# Shaping a minibinder for a TetR family regulator

The target is a Streptomyces protein containing a TetR family C-terminal domain; the sequence may cover just one domain. Its site is mostly helical, mixing hydrophobic and charged side chains.

Target sequence: MHTVMEKMDEEWKRIFTSLIEEGMARDEFHCADARAATWRITLFLDGLAVQMIARRGVPKKKKKEAAAWMREHAAAELGIDVESLGSRR

Starting binder, 74 residues in three helices: EPSSVFKKAVSALVIRQLFKYIFPAFLNGIDRKEAKKKAKEILKDIFGVDEEFIDKFEDYIKELEEEIKKKKKR

Predicted complex (target, then binder):
């Protein structure tokens, strides 16, 4: 049971780290360590998902705010200007 | 056509989280149609991902179903 989930999670972390490295090579991201950024972003998202996405009764507006917060946190970890995300209200 | 690498990265994060929270339902034989529907609603309504990524999500679900099939052999 855990083996399939662990294998998929490892594969996704590998893919995400590769995407960060690609962004660094294209000068779109400015971070010191792609693997560390992967770890920090996924930990934040895991906590956010438990609180806002998986819980019942959370209003749709609050879920959208959580998604925006996730993008802002990821942008901060990757050294991206928040305005370049195109997610201003 | 290349899209922003950040947009791809965010979509990958969203798909990962949906797999983590839908996967136990698939393993336990809970209604797969309902789980897929809820996952698509989350992707569309909350994260604002486009239809192309929703289609990729269905490809990942197919892959997951094949992995579960391998585990049910005893």
């Amino acid at each position: 049971m855990h083996t399939v989930m662990e294998k998929m999670d490892e594969e996704w972390k590998r893919i995400f780290t590769s995407l960060i490295e690609e962004g660094m090579a294209r000068d779109e991201f400015h971070c010191a360590d792609a693997r560390a950024a992967t770890w920090r972003i996924t930990l934040f998202l895991d906590g956010l998902a438990v609180q806002m996405i998986a819980r019942r009764g959370v209003p749709k507006k609050k879920k959208k705010e959580a998604a925006a917060w996730m993008r802002e946190h990821a942008a901060a970890e990757l050294g991206i200007d928040v305005e370049s995300l195109g997610s201003r209200r | 056509e290349p899209s922003s690498v950040f947009k791809k990265a965010v979509s990958a994060l969203v798909i990962r989280q949906l797999f983590k929270y839908i996967f136990p339902a698939f393993l336990n034989g809970i209604d797969r149609k309902e789980a897929k529907k809820k996952a698509k609603e989350i992707l569309k309504d909350i994260f604002g991902v486009d239809e192309e990524f929703i289609d990729k999500f269905e490809d990942y679900i197919k892959e997951l179903e094949e992995e579960i099939k391998k585990k049910k052999k005893r």

All structures and binding effects here are computed, so treat them as plausible estimates rather than measurements. Each candidate makes replacements in the baseline, the best binder so far.

## Candidate 1

Problem: Is V5->I + F6->Q worth making? On helix 1, binder V5 touches target E22, G23, R26, E28 and F29, while binder F6 nestles among target F29, A74, A75, L78, I80 and L85.

Solution: Not for binding; no real change is expected, so the baseline stays. The pose shifts and Q6 keeps only target F29. Binder V10 reaches target L85, perhaps compensating.

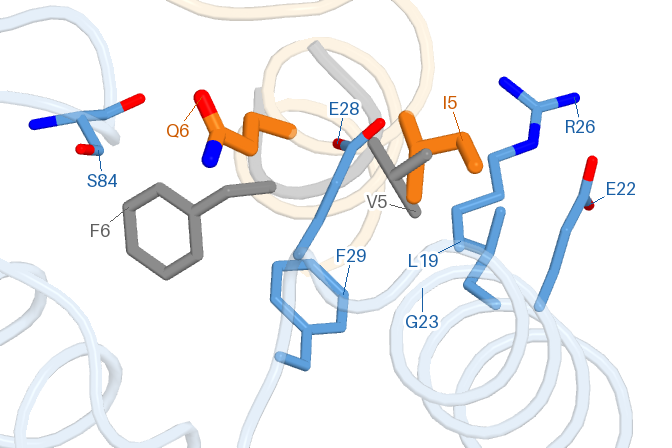
V5->I + F6->Q near target R26 and F29, with old side chains gray, new ones orange and target residues blue. These views use one predicted model apiece and draw its polar contacts as dashes; a bond that most other predictions lack is treated as absent in the text.

## Candidate 2

Problem: What does Y21->F + E67->I do to binding? Binder Y21 rests on target A49, V50 and A54; binder E67 grazes target V4.

Solution: Negative, by prediction. No reliable pose emerges to show whether losing the hydroxyl or the charge matters.

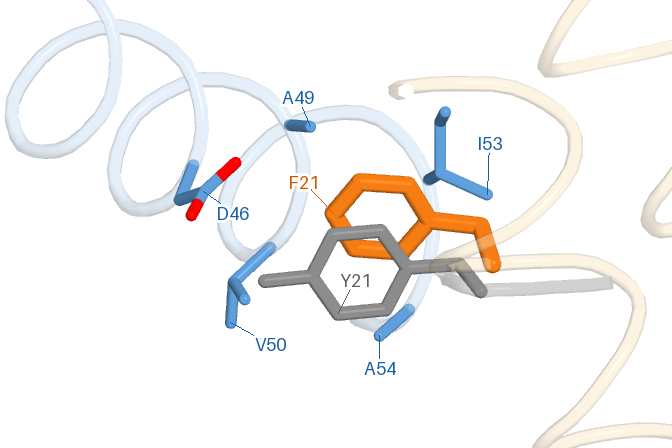
Y21->F near target A49, V50 and A54.

## Candidate 3

Problem: How does A9->E + F47->L + Y60->Q affect the bound state? Binder A9 meets target F16 and L19, binder F47 target I53, A67, M70 and R71, and binder Y60 target W12.

Solution: The modelled bound state is destabilised, its pose uncertain. Putting charge against hydrophobic residues and removing two aromatic rings could each contribute.

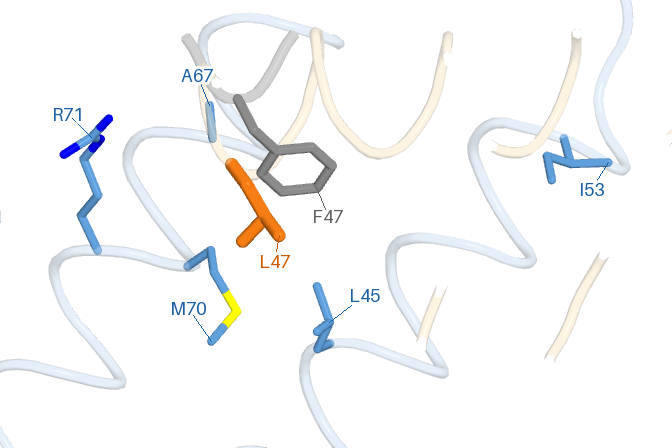
F47->L near target I53, A67 and M70.

## Candidate 4

Problem: Would A9->S + A12->V help or hurt? These binder alanines face target F16 and L19, and target W12, respectively.

Solution: Hurt, the prediction says, and no dependable pose results. Serine adds polarity to a greasy contact, and branched valine suits helices less than alanine; either might matter.

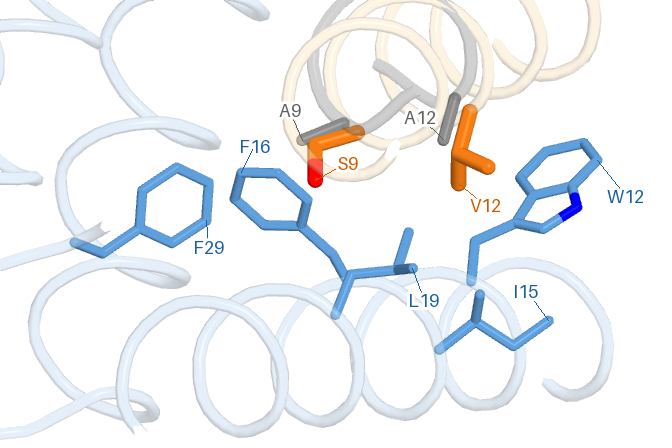
A9->S + A12->V near target W12, F16 and L19.

## Candidate 5

Problem: Should K8->S + F19->Y go into affinity maturation? Binder K8 lies against target L19; binder F19 has no lasting contact.

Solution: No; it is predicted to undermine binding. The pose is unresolved, though serine plausibly lacks the reach of lysine's long carbon chain.

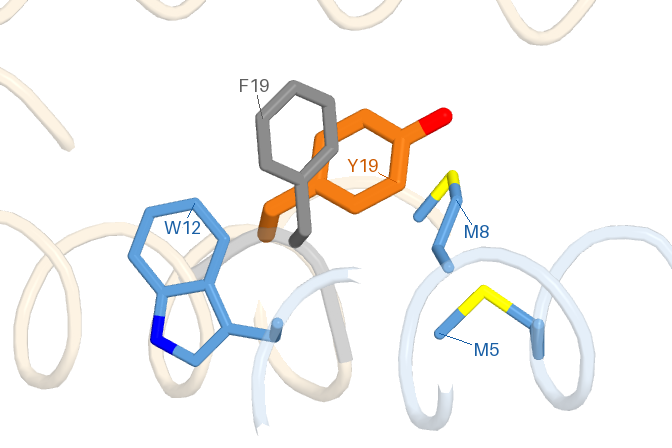
F19->Y near target M5, M8 and W12.

## Candidate 6

Problem: Is L13->F + F23->H worthwhile? Binder L13 fits against target F16, I41 and L45, and binder F23 against target V4 and M5.

Solution: Probably not; binding is predicted to fall, with no trustworthy pose. Phenylalanine may crowd leucine's niche, or histidine may be too polar for its neighbours.

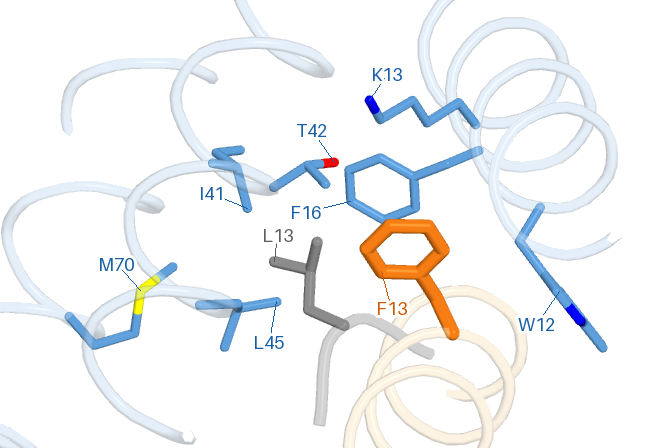
L13->F near target F16, I41 and L45.

## Candidate 7

Problem: What is the effect of F6->I + Y21->A + F23->L? These binder rings contact the target's F29 cluster, A49 patch and V4/M5 pair, respectively.

Solution: Positive in the prediction, making this the baseline. The pose shifts: I6 touches target F29 and S84, A21 target I53 and A54, and L23 target M5. Smaller side chains may let helix 1 settle better, though none earns individual credit.

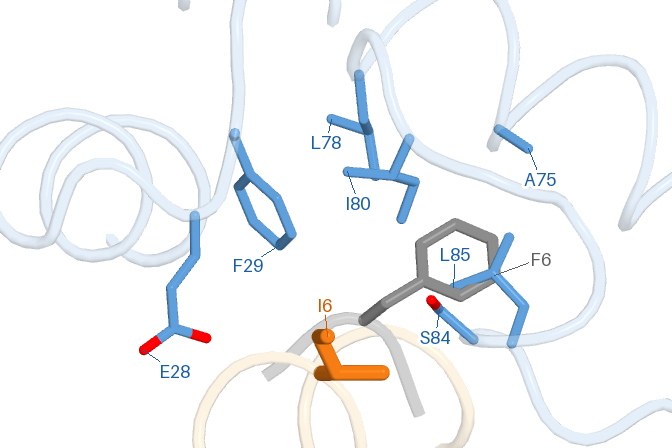
F6->I near target F29, S84 and L85.

## Candidate 8

Problem: How would you characterise the impact of L27->K + I68->V? Binder L27 touches target M1 and M5; binder I68 has no regular partner.

Solution: The computed bound state is about as stable, and the baseline stands. Neither new residue holds a contact, but binder F19 picks up target M5, possibly offsetting the loss.

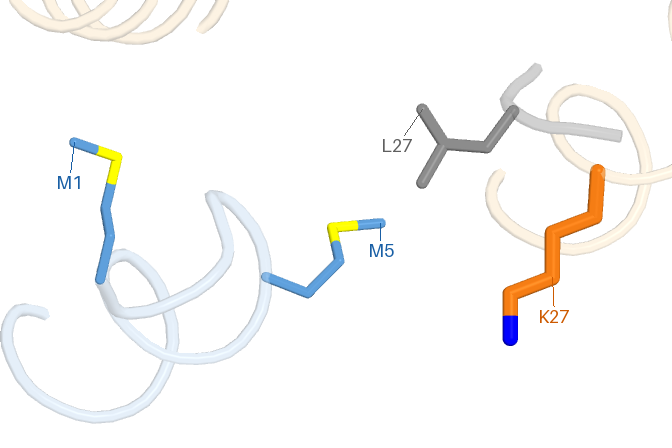
L27->K near target M1 and M5.

## Candidate 9

Problem: Does I6->N + K8->I help or hurt? Binder I6 contacts target F29 and S84, and binder K8 target L19.

Solution: It hurts badly in the prediction, leaving no credible pose. Asparagine may suit F29 poorly, yet candidate 1 tolerated polar glutamine there, so losing K8 is also suspect.

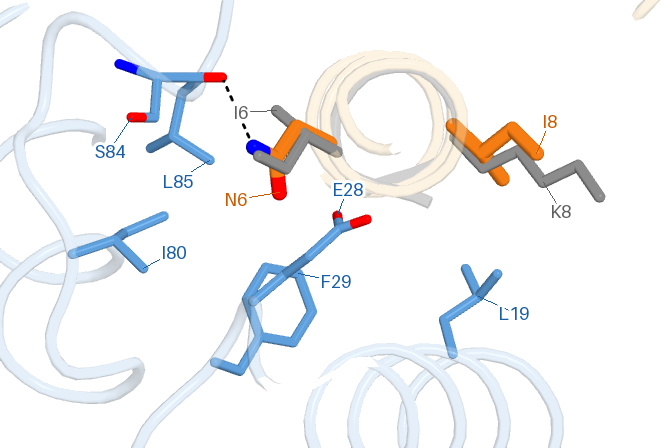
I6->N + K8->I near target L19, F29 and S84.

## Candidate 10

Problem: Does L13->F + A21->G belong in affinity maturation? Binder L13 now meets target F16, L45, M70 and A74; binder A21 meets target I53 and A54.

Solution: No; predicted binding drops sharply and the pose is undetermined. Both candidates carrying F13 fare poorly, suggesting crowding, although glycine could also loosen the helix.

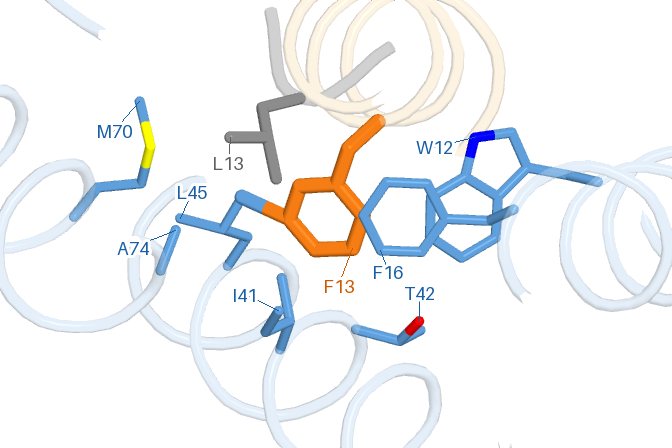
L13->F near target F16, L45 and M70.

## Candidate 11

Problem: Is S3->V + I6->F worth trying? Binder S3, in the opening loop, hydrogen-bonds to target E28; binder I6 touches target F29 and S84.

Solution: Probably not; a steep fall in binding is predicted, without a settled pose. Valine cannot make serine's side-chain bond, and the original phenylalanine may no longer fit the shifted helix.

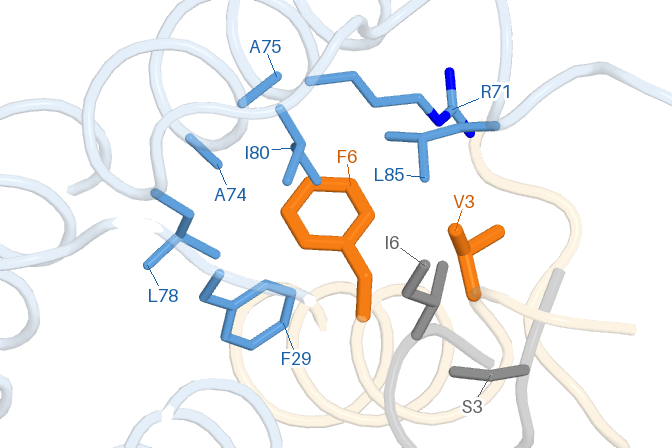
S3->V + I6->F near target F29, L78 and L85.

## Candidate 12

Problem: In brief, what does V5->M + A9->Q do? Binder V5 contacts target E22, R26 and F29; binder A9 just brushes target F16, L19 and F29.

Solution: The predicted effect is strongly negative. With no reliable pose, one can only suspect that the longer side chains obstruct close approach.

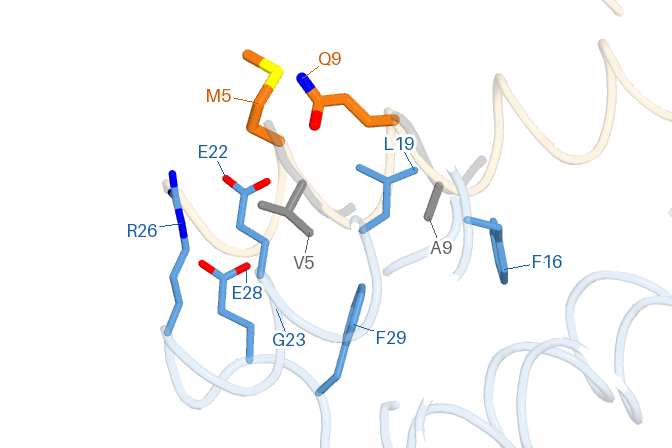
V5->M + A9->Q laid onto the baseline's pose, near target F16, L19 and F29.

## Candidate 13

Problem: What happens to the bound state with Q17->L + P24->E? Binder Q17 lies against target L45, A49 and M70; binder P24 makes no consistent contact.

Solution: It is greatly stabilised in the model, and this becomes the baseline. In a shifted pose, L17 meets target L45, A49 and I53, while E24 reaches target V50 and A54. Leucine probably matches this hydrophobic patch better, and removing proline may regularise helix 1.

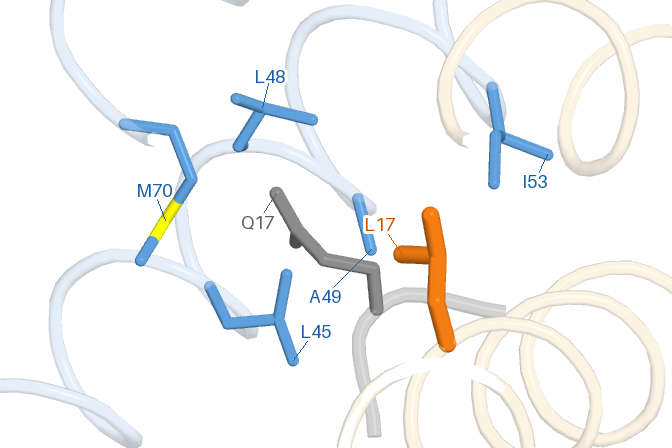
Q17->L near target L45, A49 and I53.

## Candidate 14

Problem: Would K38->D + I42->L help or hurt? On helix 2, binder K38 touches target I53 and hydrogen-bonds to its backbone; binder I42 contacts target L48, M52 and I53.

Solution: Help, by prediction, so both replacements enter the baseline. D38 forms salt bridges with target R56 and K63, while L42 leans on target I53 and K63. The charge reversal plausibly suits this basic edge, but is not tested alone.

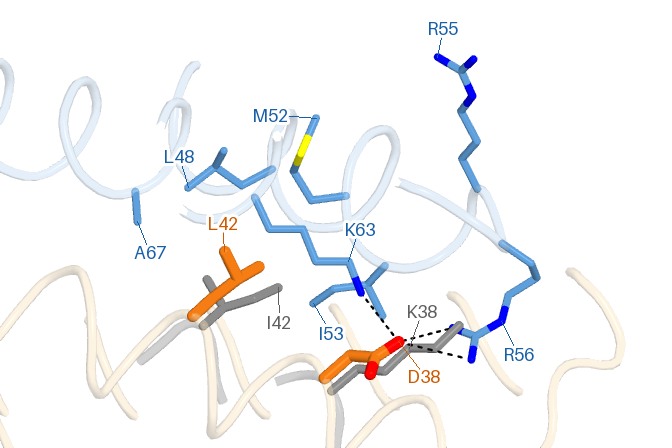
K38->D + I42->L near target I53, R56 and K63.

## Candidate 15

Problem: Should A12->S + F47->L advance to affinity maturation? Binder A12 touches target W12 and F16, with a backbone hydrogen bond to W12; binder F47 now rests on target L85.

Solution: No; it is expected to weaken binding greatly. S12 keeps alanine's contacts, but L47 only skims target L85 and G86, and binder D38 loses its bridge to target R56. The missing ring is a plausible cause, echoing candidate 3.

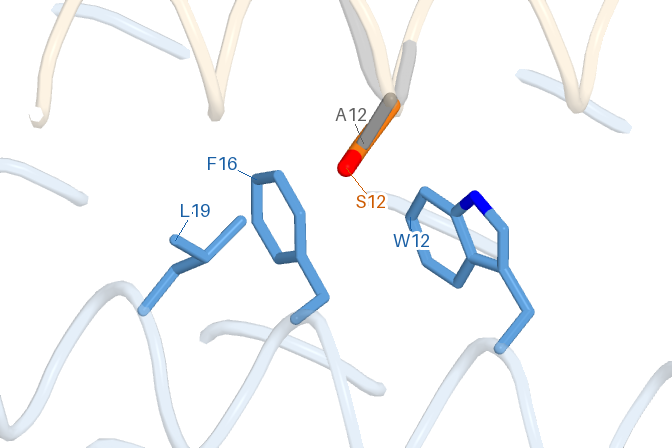
A12->S near target W12 and F16.

## Candidate 16

Problem: Is A12->Q + K71->L worth it? Binder A12 sits against target W12 and F16; binder K71, on helix 3, touches target V4.

Solution: Not for binding; little change is expected, and the baseline holds. Q12 adds a hydrogen bond to target W12 and contact with target I15, while L71 adds target M1. These extra contacts do not explain the flat result.

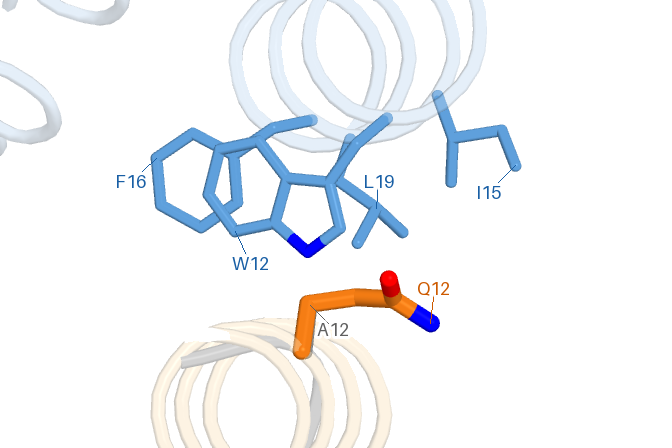
A12->Q near target W12, I15 and F16.

## Candidate 17

Problem: What is the effect of A12->Q + K72->M? Binder A12 still faces target W12 and F16; binder K72 has no persistent partner.

Solution: Positive, as computed, giving a new baseline. Q12 again hydrogen-bonds to target W12 and now reaches target L19; M72 meets target M1. Comparison with candidate 16 suggests that the accompanying replacement matters: either M72 helps, or L71 cancelled a benefit of Q12.

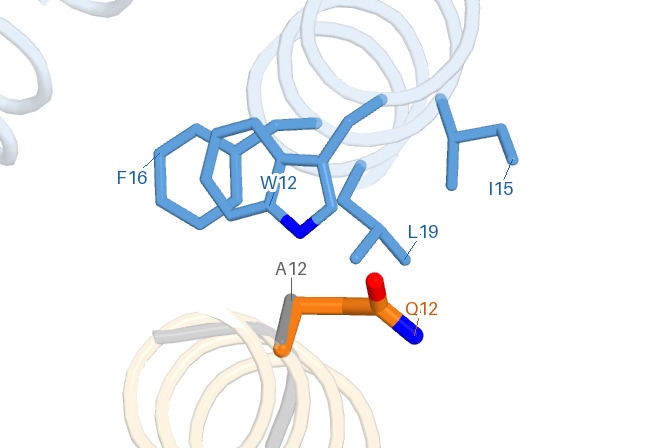
A12->Q near target W12, F16 and L19.

## Candidate 18

Problem: How does S3->T + A39->S affect the bound state? Binder S3 hydrogen-bonds to target E28; binder A39 lightly touches target I53.

Solution: The modelled state is destabilised. S39 changes little, but T3 loses the E28 bond despite keeping a hydroxyl. That loss may outweigh a new salt bridge between binder K8 and target E22.

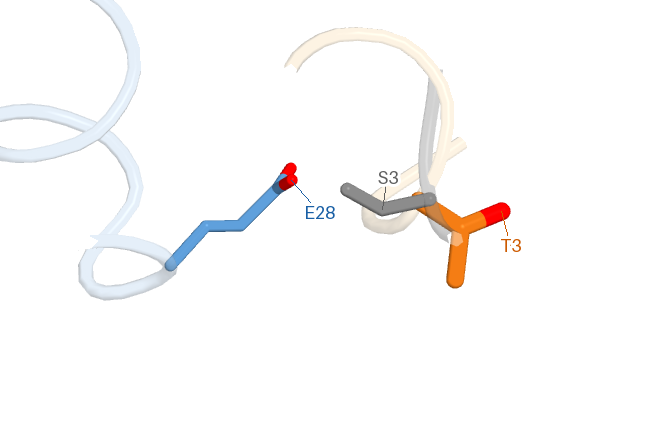
S3->T near target E28.

## Candidate 19

Problem: Would A9->L + K20->V + I68->V help or hurt? Binder A9 touches target F16, binder K20 forms a salt bridge with target D46, and binder I68 lacks a steady contact.

Solution: Hurt, according to the prediction. L9 adds target L19, F29 and L78, V20 meets target A49, and V68 reaches target M5. The extra packing may not repay the lost salt bridge, or leucine may crowd position 9.

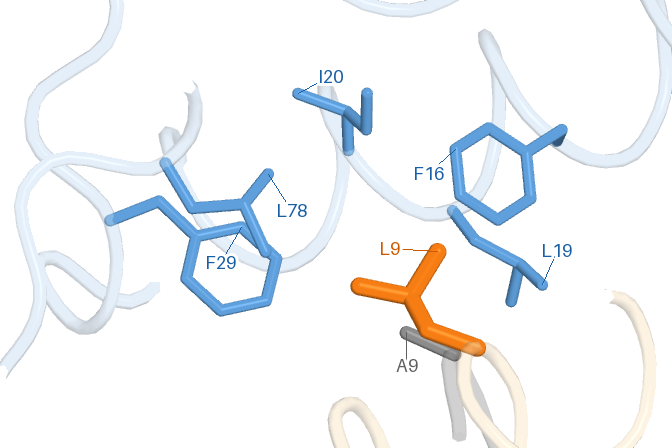
A9->L near target F16, L19, F29 and L78.

## What this target wants

The best design is candidate 17, with a confidently modelled interface and far better predicted binding than the start. It carries F6->I + A12->Q + Q17->L + Y21->A + F23->L + P24->E + K38->D + I42->L + K72->M.

Final sequence: EPSSVIKKAVSQLVIRLLFKAILEAFLNGIDRKEAKKDAKELLKDIFGVDEEFIDKFEDYIKELEEEIKKKMKR

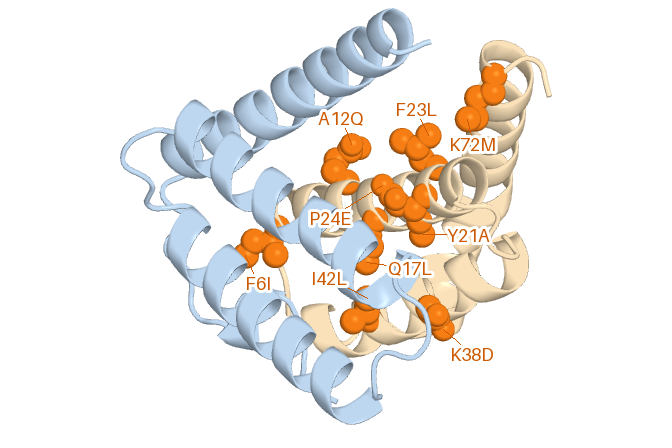
The final complex, with the target pale blue, the binder pale orange and side chains that differ from the start as orange spheres.

Because replacements come in groups, single-position preferences are inferences. The predictions favor a helix 1 with modest aliphatic side chains: binder V5 and I6 on target F29, binder L13 and L17 along target W12, F16, L45 and I53, and binder L23 on target M5. Alanine suits binder positions 9 and 21, while position 12 accepts a glutamine that hydrogen-bonds to target W12.

Around this core, they favor matched polar partners: binder S3 with target E28, binder R16 with target D9 and D46, binder K20 with target D46, and acidic binder D38 and D45 with target K63 and K64. Binder K8 on target L19 and the ring of binder F47 on target L85 also appear worth keeping.

The predictions discourage phenylalanine at binder position 13, leucine at 47, and replacing S3, K8 or A9; every candidate doing so fares worse. Added hydrophobic contact is not enough on its own, particularly when a salt bridge is lost along the way.